Scientist: The target is the toxin component of a toxin-antitoxin system from Campylobacterota. Its site combines helix, loop and strand surfaces, and the binder is a nanobody, with each chain numbered sequentially.

The target sequence is: MEKRVAHYNLQSIKDFISGGKYFITRTARVDYVNLGFDDDEVIEIIMSLVHQDLYKSMTTYSDNKIWQDVYHKRVNNLELYIKLQMTSEAIVISFKERT

The starting nanobody is: QVQLQESGGGLVQAGGSLRLSCTTSGFTISNFQLSWFRQAPGEEREFVGAIRWSDGSTDYADSVKGRFTISRDNAKNTFYLQMNSLKTEDTAVYYCAKIFPLRDPRDPESAKYWGQGTQVTVSS

Folding the sequences together gives this model.
């Protein structure tokens, strides 16, 4: 399922990240290291997101009750695809170049 | 571990040319923005120029436009500062710096990583 509105409150995600209550998946980390970013730079980019950067929200392939919010952000002429989830912590699911 | 190392500094006569190198390691350069700064004794660090890897766009301080050129060699992970028509006021320690992705490349406080610097001395 997909929708064109965020499932999670972006400020709540940012508050979890600022509080150190976040997790970055191995796939996300591998992808942004290959783009030349480190963790601090990725966090600064995520903290810069605004609601207008939202592309869509979608359910996971394996569980239609789990939503993930997709943001698009342009950084240094890179077009980024950033997928975020929130549970008891913020989760960076994807951080990669848009195709 | 991100590392930046400048080389190629030295003594040169006014009107001469010099090419500085900044060798990089520990990051992929696909989203890289690199700035050159310089610092004369008793002065603050001054912006010289910047290059964005993604589109090759460059930016220069007015004091060096037309005399200095920034380029890169991807195979060597190296950026260059070609300095032509050197003047005594170009005497300084020159630094390369990796810039935070969302920050102003002209501002020294935007630098995340600095090189150690290389001395350029222009004699009359």
């Amino acid at each position: 399922m997909e929708k064109r509105v965020a499932h999670y409150n972006l400020q709540s995600i940012k508050d979890f990240i600022s509080g150190g209550k976040y997790f970055i998946t191995r796939t996300a980390r591998v992808d942004y290291v290959n783009l030349g970013f480190d963790d601090d730079e990725v966090i600064e980019i995520i903290m810069s997101l605004v609601h207008q950067d939202l592309y869509k929200s979608m359910t996971t392939y394996s569980d239609n009750k789990i939503w993930q919010d997709v943001y698009h952000k342009r950084v240094n002429n890179l077009e980024l695809y950033i997928k975020l989830q929130m549970t008891s912590e913020a989760i960076v699911i994807s951080f990669k170049e848009r195709t | 571990q991100v590392q930046l190392q400048e080389s190629g500094g030295g003594l040169v006569q006014a009107g001469g040319s010099l090419r500085l190198s900044c060798t990089t390691s520990g990051f992929t350069i696909s989203n890289f923005q690199l700035s050159w700064f310089r610092q004369a004794p008793g002065e603050e660090r001054e912006f010289v120029g910047a290059i964005r890897w993604s589109d090759g766009s460059t930016d220069y301080a007015d004091s060096v436009k037309g005399r200095f050129t920034i380029s890169r060699d991807n195979a060597k992970n190296t950026f260059y500062l070609q300095m032509n028509s050197l003047k005594t006021e170009d005497t300084a320690v020159y630094y390369c710096a990796k810039i935070f992705p969302l920050r102003d490349p002209r501002d020294p406080e935007s630098a995340k990583y600095w090189g150690q610097g290389t001395q350029v001395t222009v004699s009359s």

How do they meet?

Colleague: The structures and outcomes here are all computed, so they are plausible but unconfirmed by measurement. In the binder's CDR3 loop, K98, R103 and K112 form salt bridges with target E41, E44 and D38, while P101 and L102 cover hydrophobic residues. CDR1 rests beside target G36, and CDR2 reaches target N76 and N77.

Scientist: With the start as the running best, what do S30T, W53F and P101I do?

Colleague: Binder S30 in CDR1 grazes target N34 and L35, W53 in CDR2 has no steady partner, and P101 lies against target F37 and E41. The mutant ranks lower. It has no reliable modelled placement, and the three effects cannot be separated.

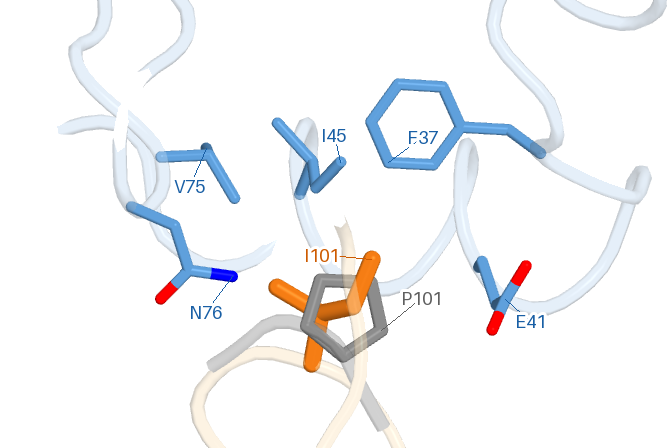
P101I near target F37, E41 and V75, with the old side chain gray, the new one orange and target residues blue. Only one of the repeated predictions is pictured each time, with dashes for its possible hydrogen bonds; only those that persist from model to model count as bonds in the text.

Scientist: What about F27T in CDR1, with L102Y and R103N?

Colleague: Binder F27 makes no lasting contact, L102 touches target I45 and V75, and R103 pairs with target E44. Predicted binding is weaker. The pose is uncertain, though asparagine cannot supply arginine's charge, which may contribute.

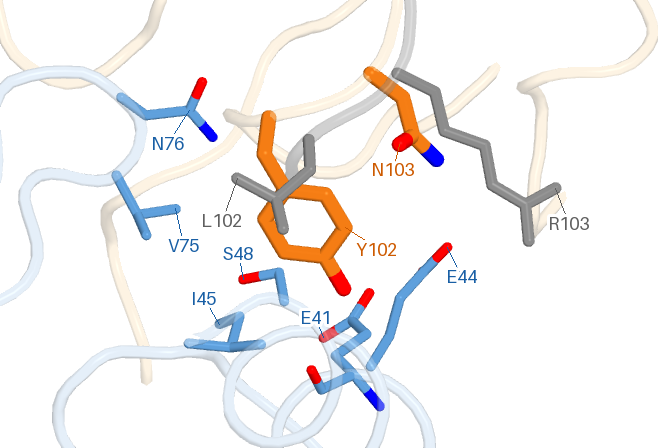
L102Y and R103N, overlaid on the earlier pose, near target E44, I45 and V75.

Scientist: And W53F, P101I and L102S together?

Colleague: Binder W53 has no regular contact, while P101 and L102 cover target F37, E41, I45 and V75. The combination is computed to be unfavorable, with no clear docking. Changing both neighbours may disturb the hydrophobic face of CDR3.

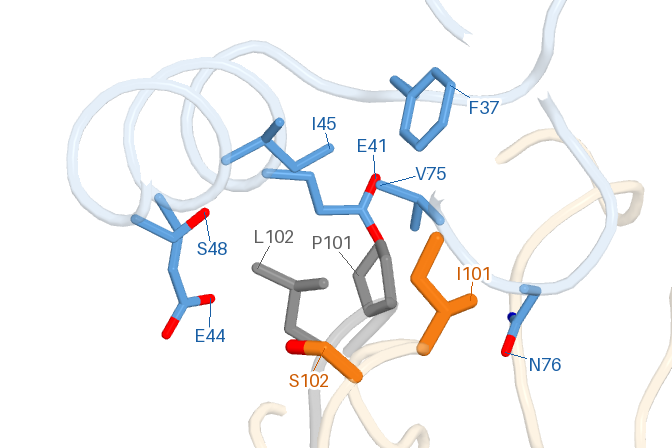
P101I and L102S beside target F37, E41, I45 and V75.

Scientist: How do S30G, D55L and K112A fare?

Colleague: Binder S30 brushes target N34 and L35, D55 in CDR2 hydrogen-bonds to target N77, and K112 meets target D38 and E41. Predicted affinity is lower. No dependable pose emerges, but leucine and alanine cannot make those polar links, a possible cost.

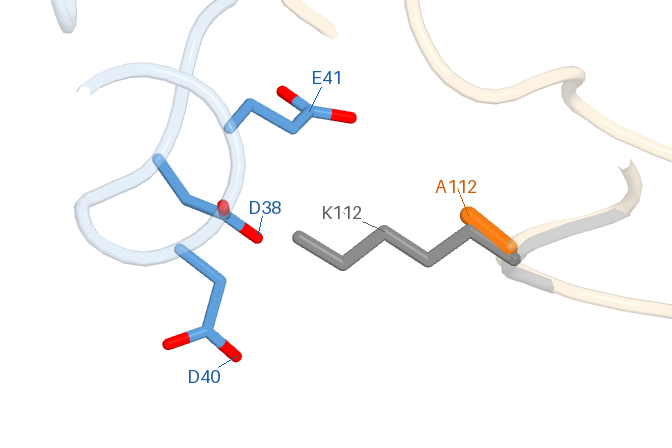
K112A, overlaid on the earlier pose, near target D38, D40 and E41.

Scientist: What does P101I do alone?

Colleague: The proline rests on target F37 and E41, and its replacement is predicted to be damaging. There are no trustworthy new contacts to explain it. Proline restricts the backbone, so it may help shape this loop.

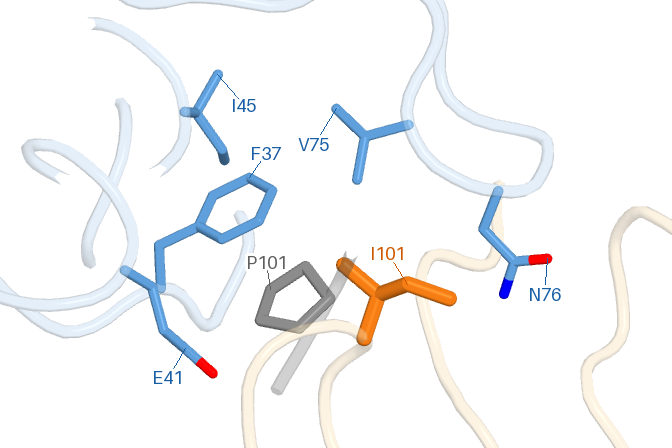
P101I with target F37, E41, I45 and V75.

Scientist: And L102S alone?

Colleague: The leucine sits against target I45 and V75. This mutant ranks lower, and its placement is unresolved. In the starting arrangement, a small polar serine probably leaves that hydrophobic patch poorly covered.

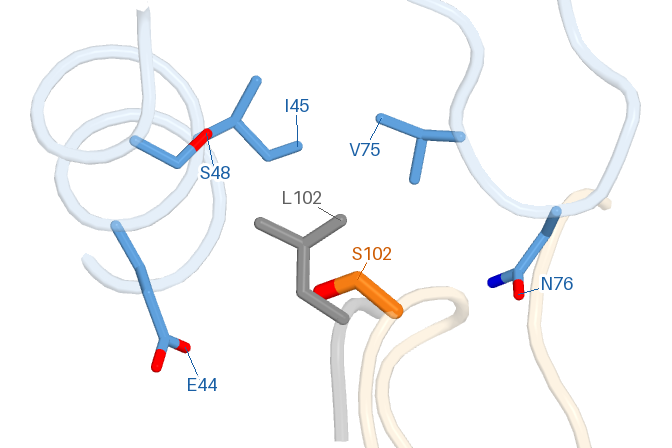
L102S, overlaid on the earlier pose, near target I45 and V75.

Scientist: Suppose the replacements are S30F, N31L and P101R.

Colleague: Binder S30 skims target N34 and L35, N31 in CDR1 touches target G36, F37 and L78, and P101 meets target F37 and E41. Predicted binding is weaker, without a settled pose. Added bulk or charge near the hydrophobic residues could be responsible.

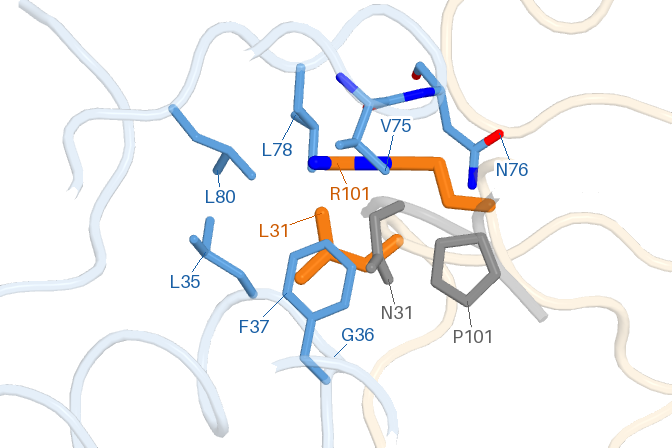
N31L and P101R, overlaid on the earlier pose, near target G36, F37 and L78.

Scientist: What happens with L34M, F100L and E109G?

Colleague: Binder L34 in CDR1 and E109 in CDR3 lack steady partners, while F100 in CDR3 leans on target E41. The set is computed to be unfavorable. With the docking uncertain, contacts offer no explanation.

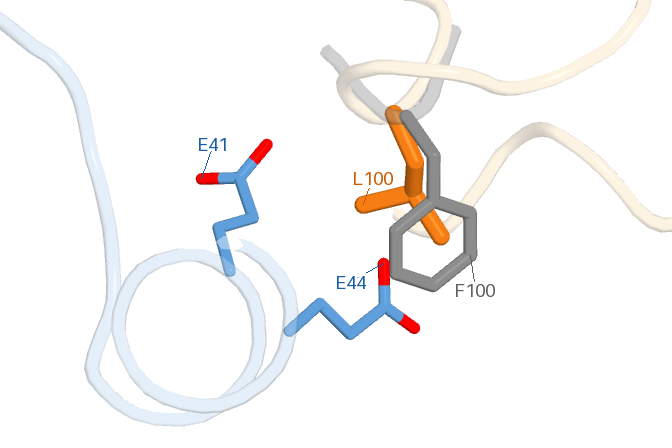
F100L beside target E41 and E44.

Scientist: How about F100N, L102F and K112N, all in CDR3?

Colleague: Binder F100 touches target E41, L102 covers target I45 and V75, and K112 meets target D38 and E41. The mutant ranks lower, so the start remains the running best. No pose is convincing, though losing a positive charge beside acidic residues may matter.

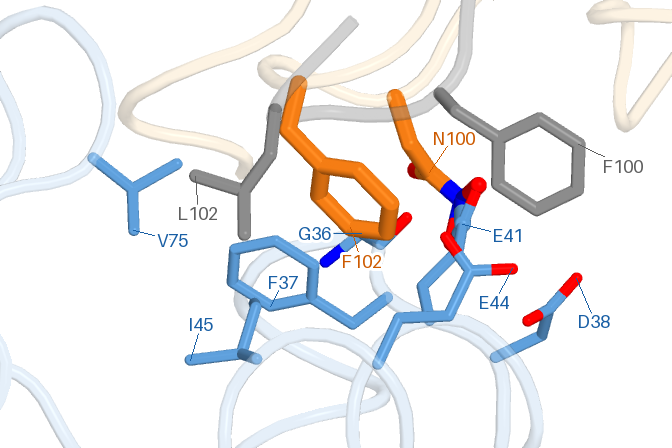
L102F and F100N near target E41, E44, I45 and V75.

Scientist: What comes of T28K, W53F and F100R?

Colleague: Binder T28 in CDR1 grazes target V33 and G36, W53 has no stable contact, and F100 lies on target E41. Predicted binding is stronger, and this becomes the running best.

The pose shifts. Binder R100 forms a salt bridge with target E44, F53 settles against target N76 and N77, and K28 has no steady partner. The backbone of binder S30 now hydrogen-bonds to target N77, and binder F32 meets target G36 and F37. Binder L102 leaves target V75, and K112 leaves target E41. Arginine plausibly suits the acidic helix, and the smaller ring may fit the asparagine loop, but no replacement can be credited individually.

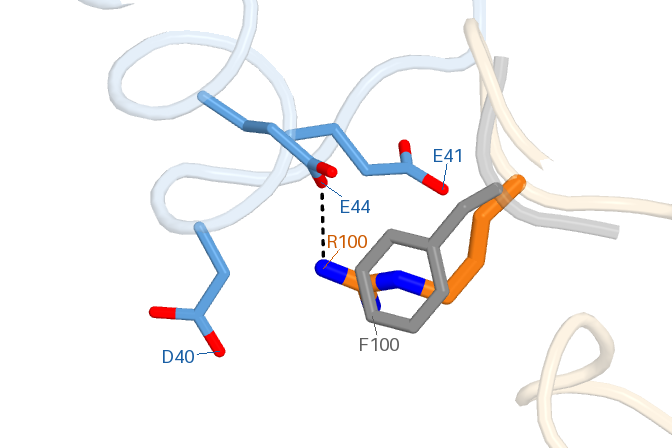
F100R beside target D40, E41 and E44.

Scientist: From there, what do S30T, P101I and D107E do?

Colleague: Binder S30 has its backbone bond to target N77, P101 now touches target F37, E41, I45 and V75, and D107 in CDR3 has no regular partner. Predicted affinity is far lower, with no reliable pose. Disturbing either contacting loop could account for it.

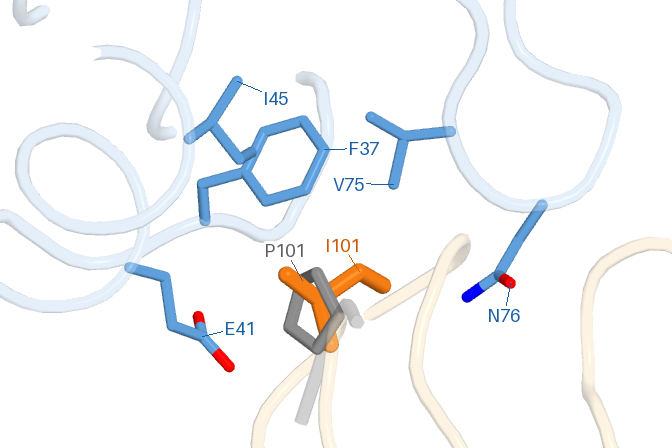
P101I among target F37, E41, I45 and V75.

Scientist: And S30G, K98T and Y113A?

Colleague: Binder S30 bonds to target N77, K98 holds target E41 and the G36 backbone, and Y113 in CDR3 hydrogen-bonds to target D38. The mutant ranks far lower. Its placement is unclear, but shortening the lysine and tyrosine probably removes polar anchors, and glycine may loosen CDR1.

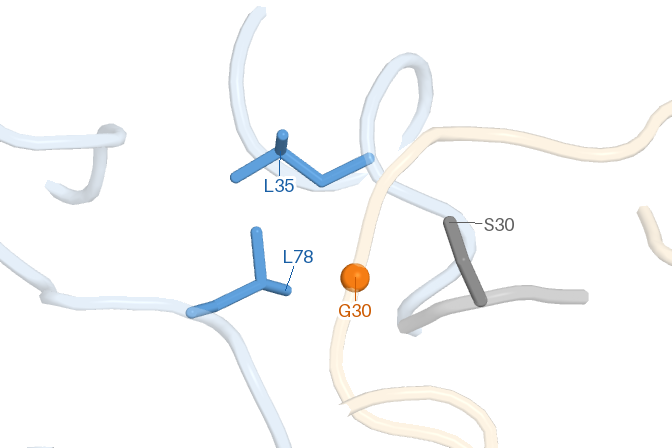
S30G, overlaid on the earlier pose, near target L35 and L78.

Scientist: How does P101I alone fare in this background?

Colleague: The proline nestles among target F37, E41, I45 and V75. Replacing it is predicted to be very damaging, and no firm pose results. This version of the loop may depend on proline's compact shape or stiffness.

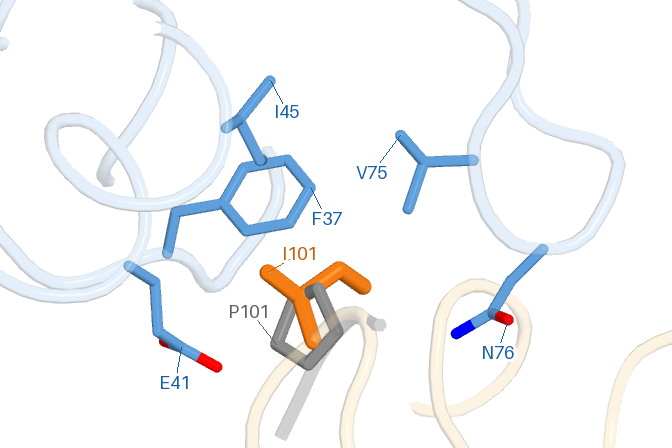
P101I near target F37, I45, V75 and N76.

Scientist: And L102S in this background?

Colleague: The leucine now rests only on target I45. The mutant ranks higher and becomes the running best. Binder S102 just brushes target N76, framework V2 gains contact with target G36, and P101 loses target I45. The same replacement is unfavorable in the starting design, so perhaps leucine becomes dispensable once it leaves target V75, and a smaller residue lets the binder settle.

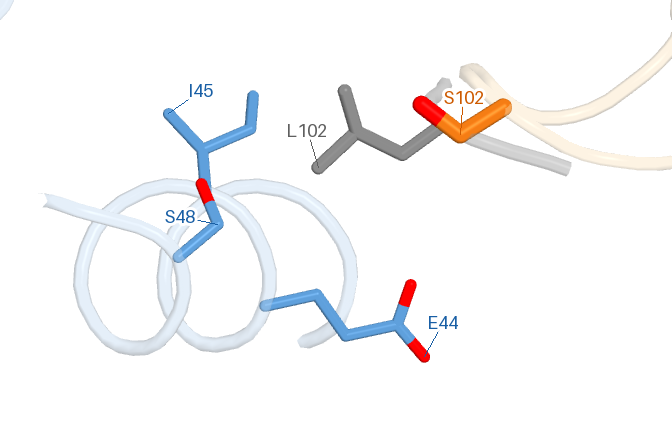
L102S beside target E44, I45 and S48.

Scientist: With serine kept, what about S30T, P101I and P108V?

Colleague: Binder S30 bonds to target N77, P101 touches target F37, E41 and V75, and P108 in CDR3 makes no lasting contact. Predicted binding is much weaker, with the docking unresolved. Removing two prolines might leave CDR3 too flexible.

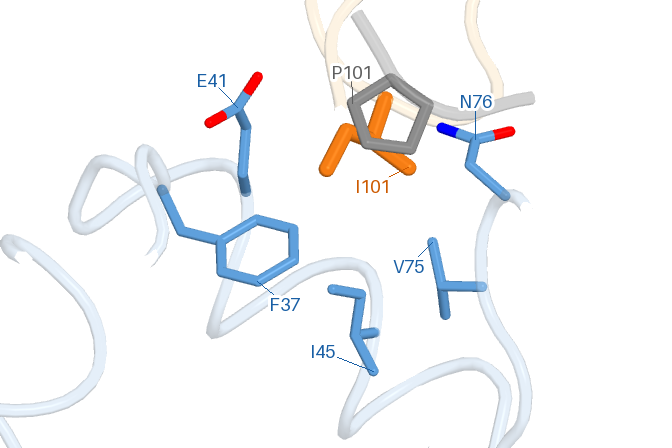
P101I with target F37, E41 and V75.

Scientist: What if P101I is the only replacement in the running best?

Colleague: The proline again lies against target F37, E41 and V75. The change is computed to be strongly unfavorable. No credible pose shows why, but isoleucine suffices for a large predicted loss even with serine next door.

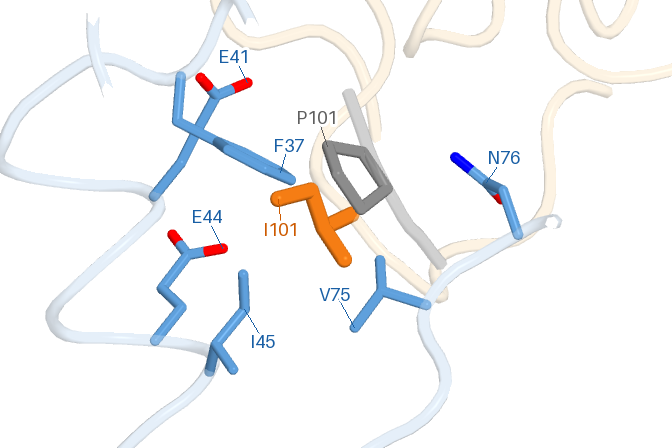
P101I near target F37, E41, E44 and V75.

Scientist: What about Q33N, R52P and P101I?

Colleague: Binder Q33 in CDR1 grazes target N76, R52 in CDR2 has no steady partner by now, and P101 touches target F37, E41 and V75. Predicted affinity is higher, and all three enter the running best.

Binder I101 lies on target F37 and V75 and makes a backbone hydrogen bond to target E41. Binder N33 still only grazes target N76, and P52 has no stable contact. Binder K112 now rests on target D38 but loses a salt bridge with target D40, and Y113 loses its bond to target D38. Unlike proline, isoleucine has a backbone NH to donate. Since P101I alone is damaging, Q33N, R52P or both probably adjust the loops to accommodate it.

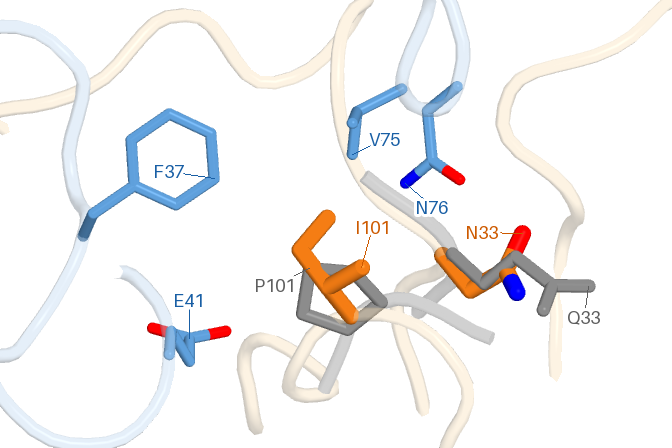
P101I and Q33N beside target F37, E41, V75 and N76.

Scientist: What does N31I do to that design?

Colleague: Binder N31 makes a backbone hydrogen bond to target N76 and touches target L78. The mutant ranks far lower. Isoleucine keeps both contacts and binder K28 gains a salt bridge with target E97, but binder V2 and K112 lose their packing against target G36 and D38. The branched hydrophobic side chain may nudge the binder out of position, although the contacts hardly explain so large a drop.

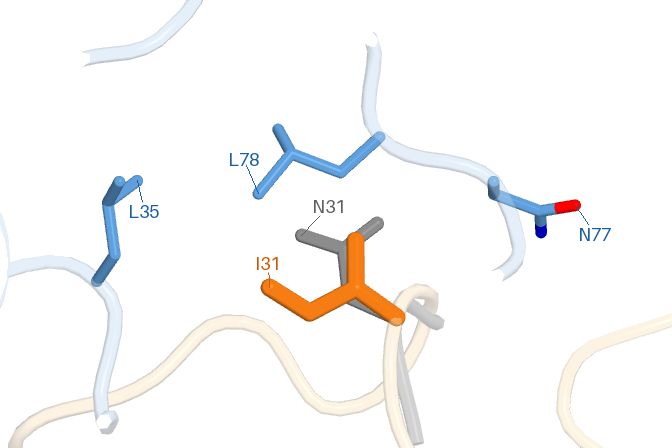
N31I beside target L35, N77 and L78.

Scientist: And F53H?

Colleague: Binder F53 lies against target N76 and N77, with a backbone hydrogen bond to the latter. Predicted binding is weaker. Histidine keeps that bond and the packing on target N76, and adds a hydrogen bond there, but no longer packs against target N77. The broader nonpolar ring seems to be worth more than the extra bond.

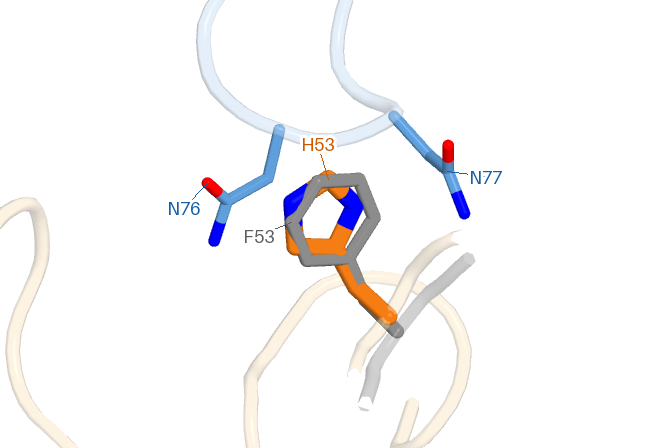
F53H beside target N76 and N77.

Scientist: Which design is best overall?

Colleague: The one carrying T28K, Q33N, R52P, W53F, F100R, P101I and L102S. It ranks far higher than the start, and its interface is predicted with confidence.

Its sequence is: QVQLQESGGGLVQAGGSLRLSCTTSGFKISNFNLSWFRQAPGEEREFVGAIPFSDGSTDYADSVKGRFTISRDNAKNTFYLQMNSLKTEDTAVYYCAKIRISRDPRDPESAKYWGQGTQVTVSS

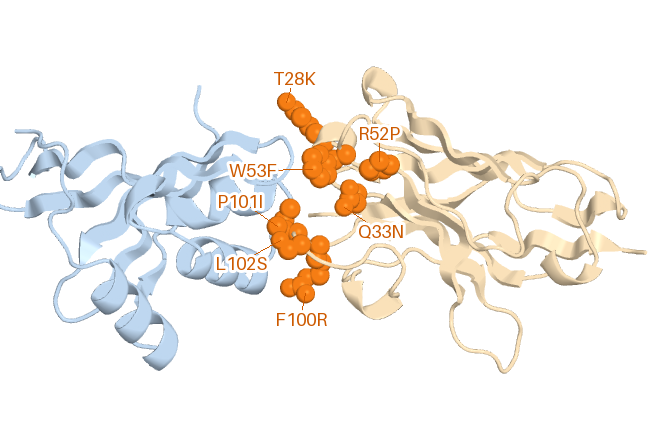
The final complex, with the target pale blue, the binder pale orange and side chains that differ from the start as orange spheres.

Scientist: So what does this target want from a binder?

Colleague: The predictions favor positive CDR3 side chains along the acidic stretch. Binder R100 ends up paired with target D38 and resting on E41, R103 pairs with target E44, K112 lies on target D38, and K98 bonds to the target's G36 backbone.

They also favor nonpolar packing, with binder F32 on target G36 and F37, V2 on target G36, and I101 on target F37 and V75. At target N76 and N77, they favor backbone hydrogen bonds from binder S30, N31 and F53, with phenylalanine preferred to histidine at 53.

They argue against isoleucine at binder position 31 and, less directly, against removing the charges at 98, 103 or 112, which change only alongside other replacements. Some preferences depend on context: binder S102 is favored only after the pose shifts, and I101 only in company with N33 and P52, so neither should be copied into another design on its own.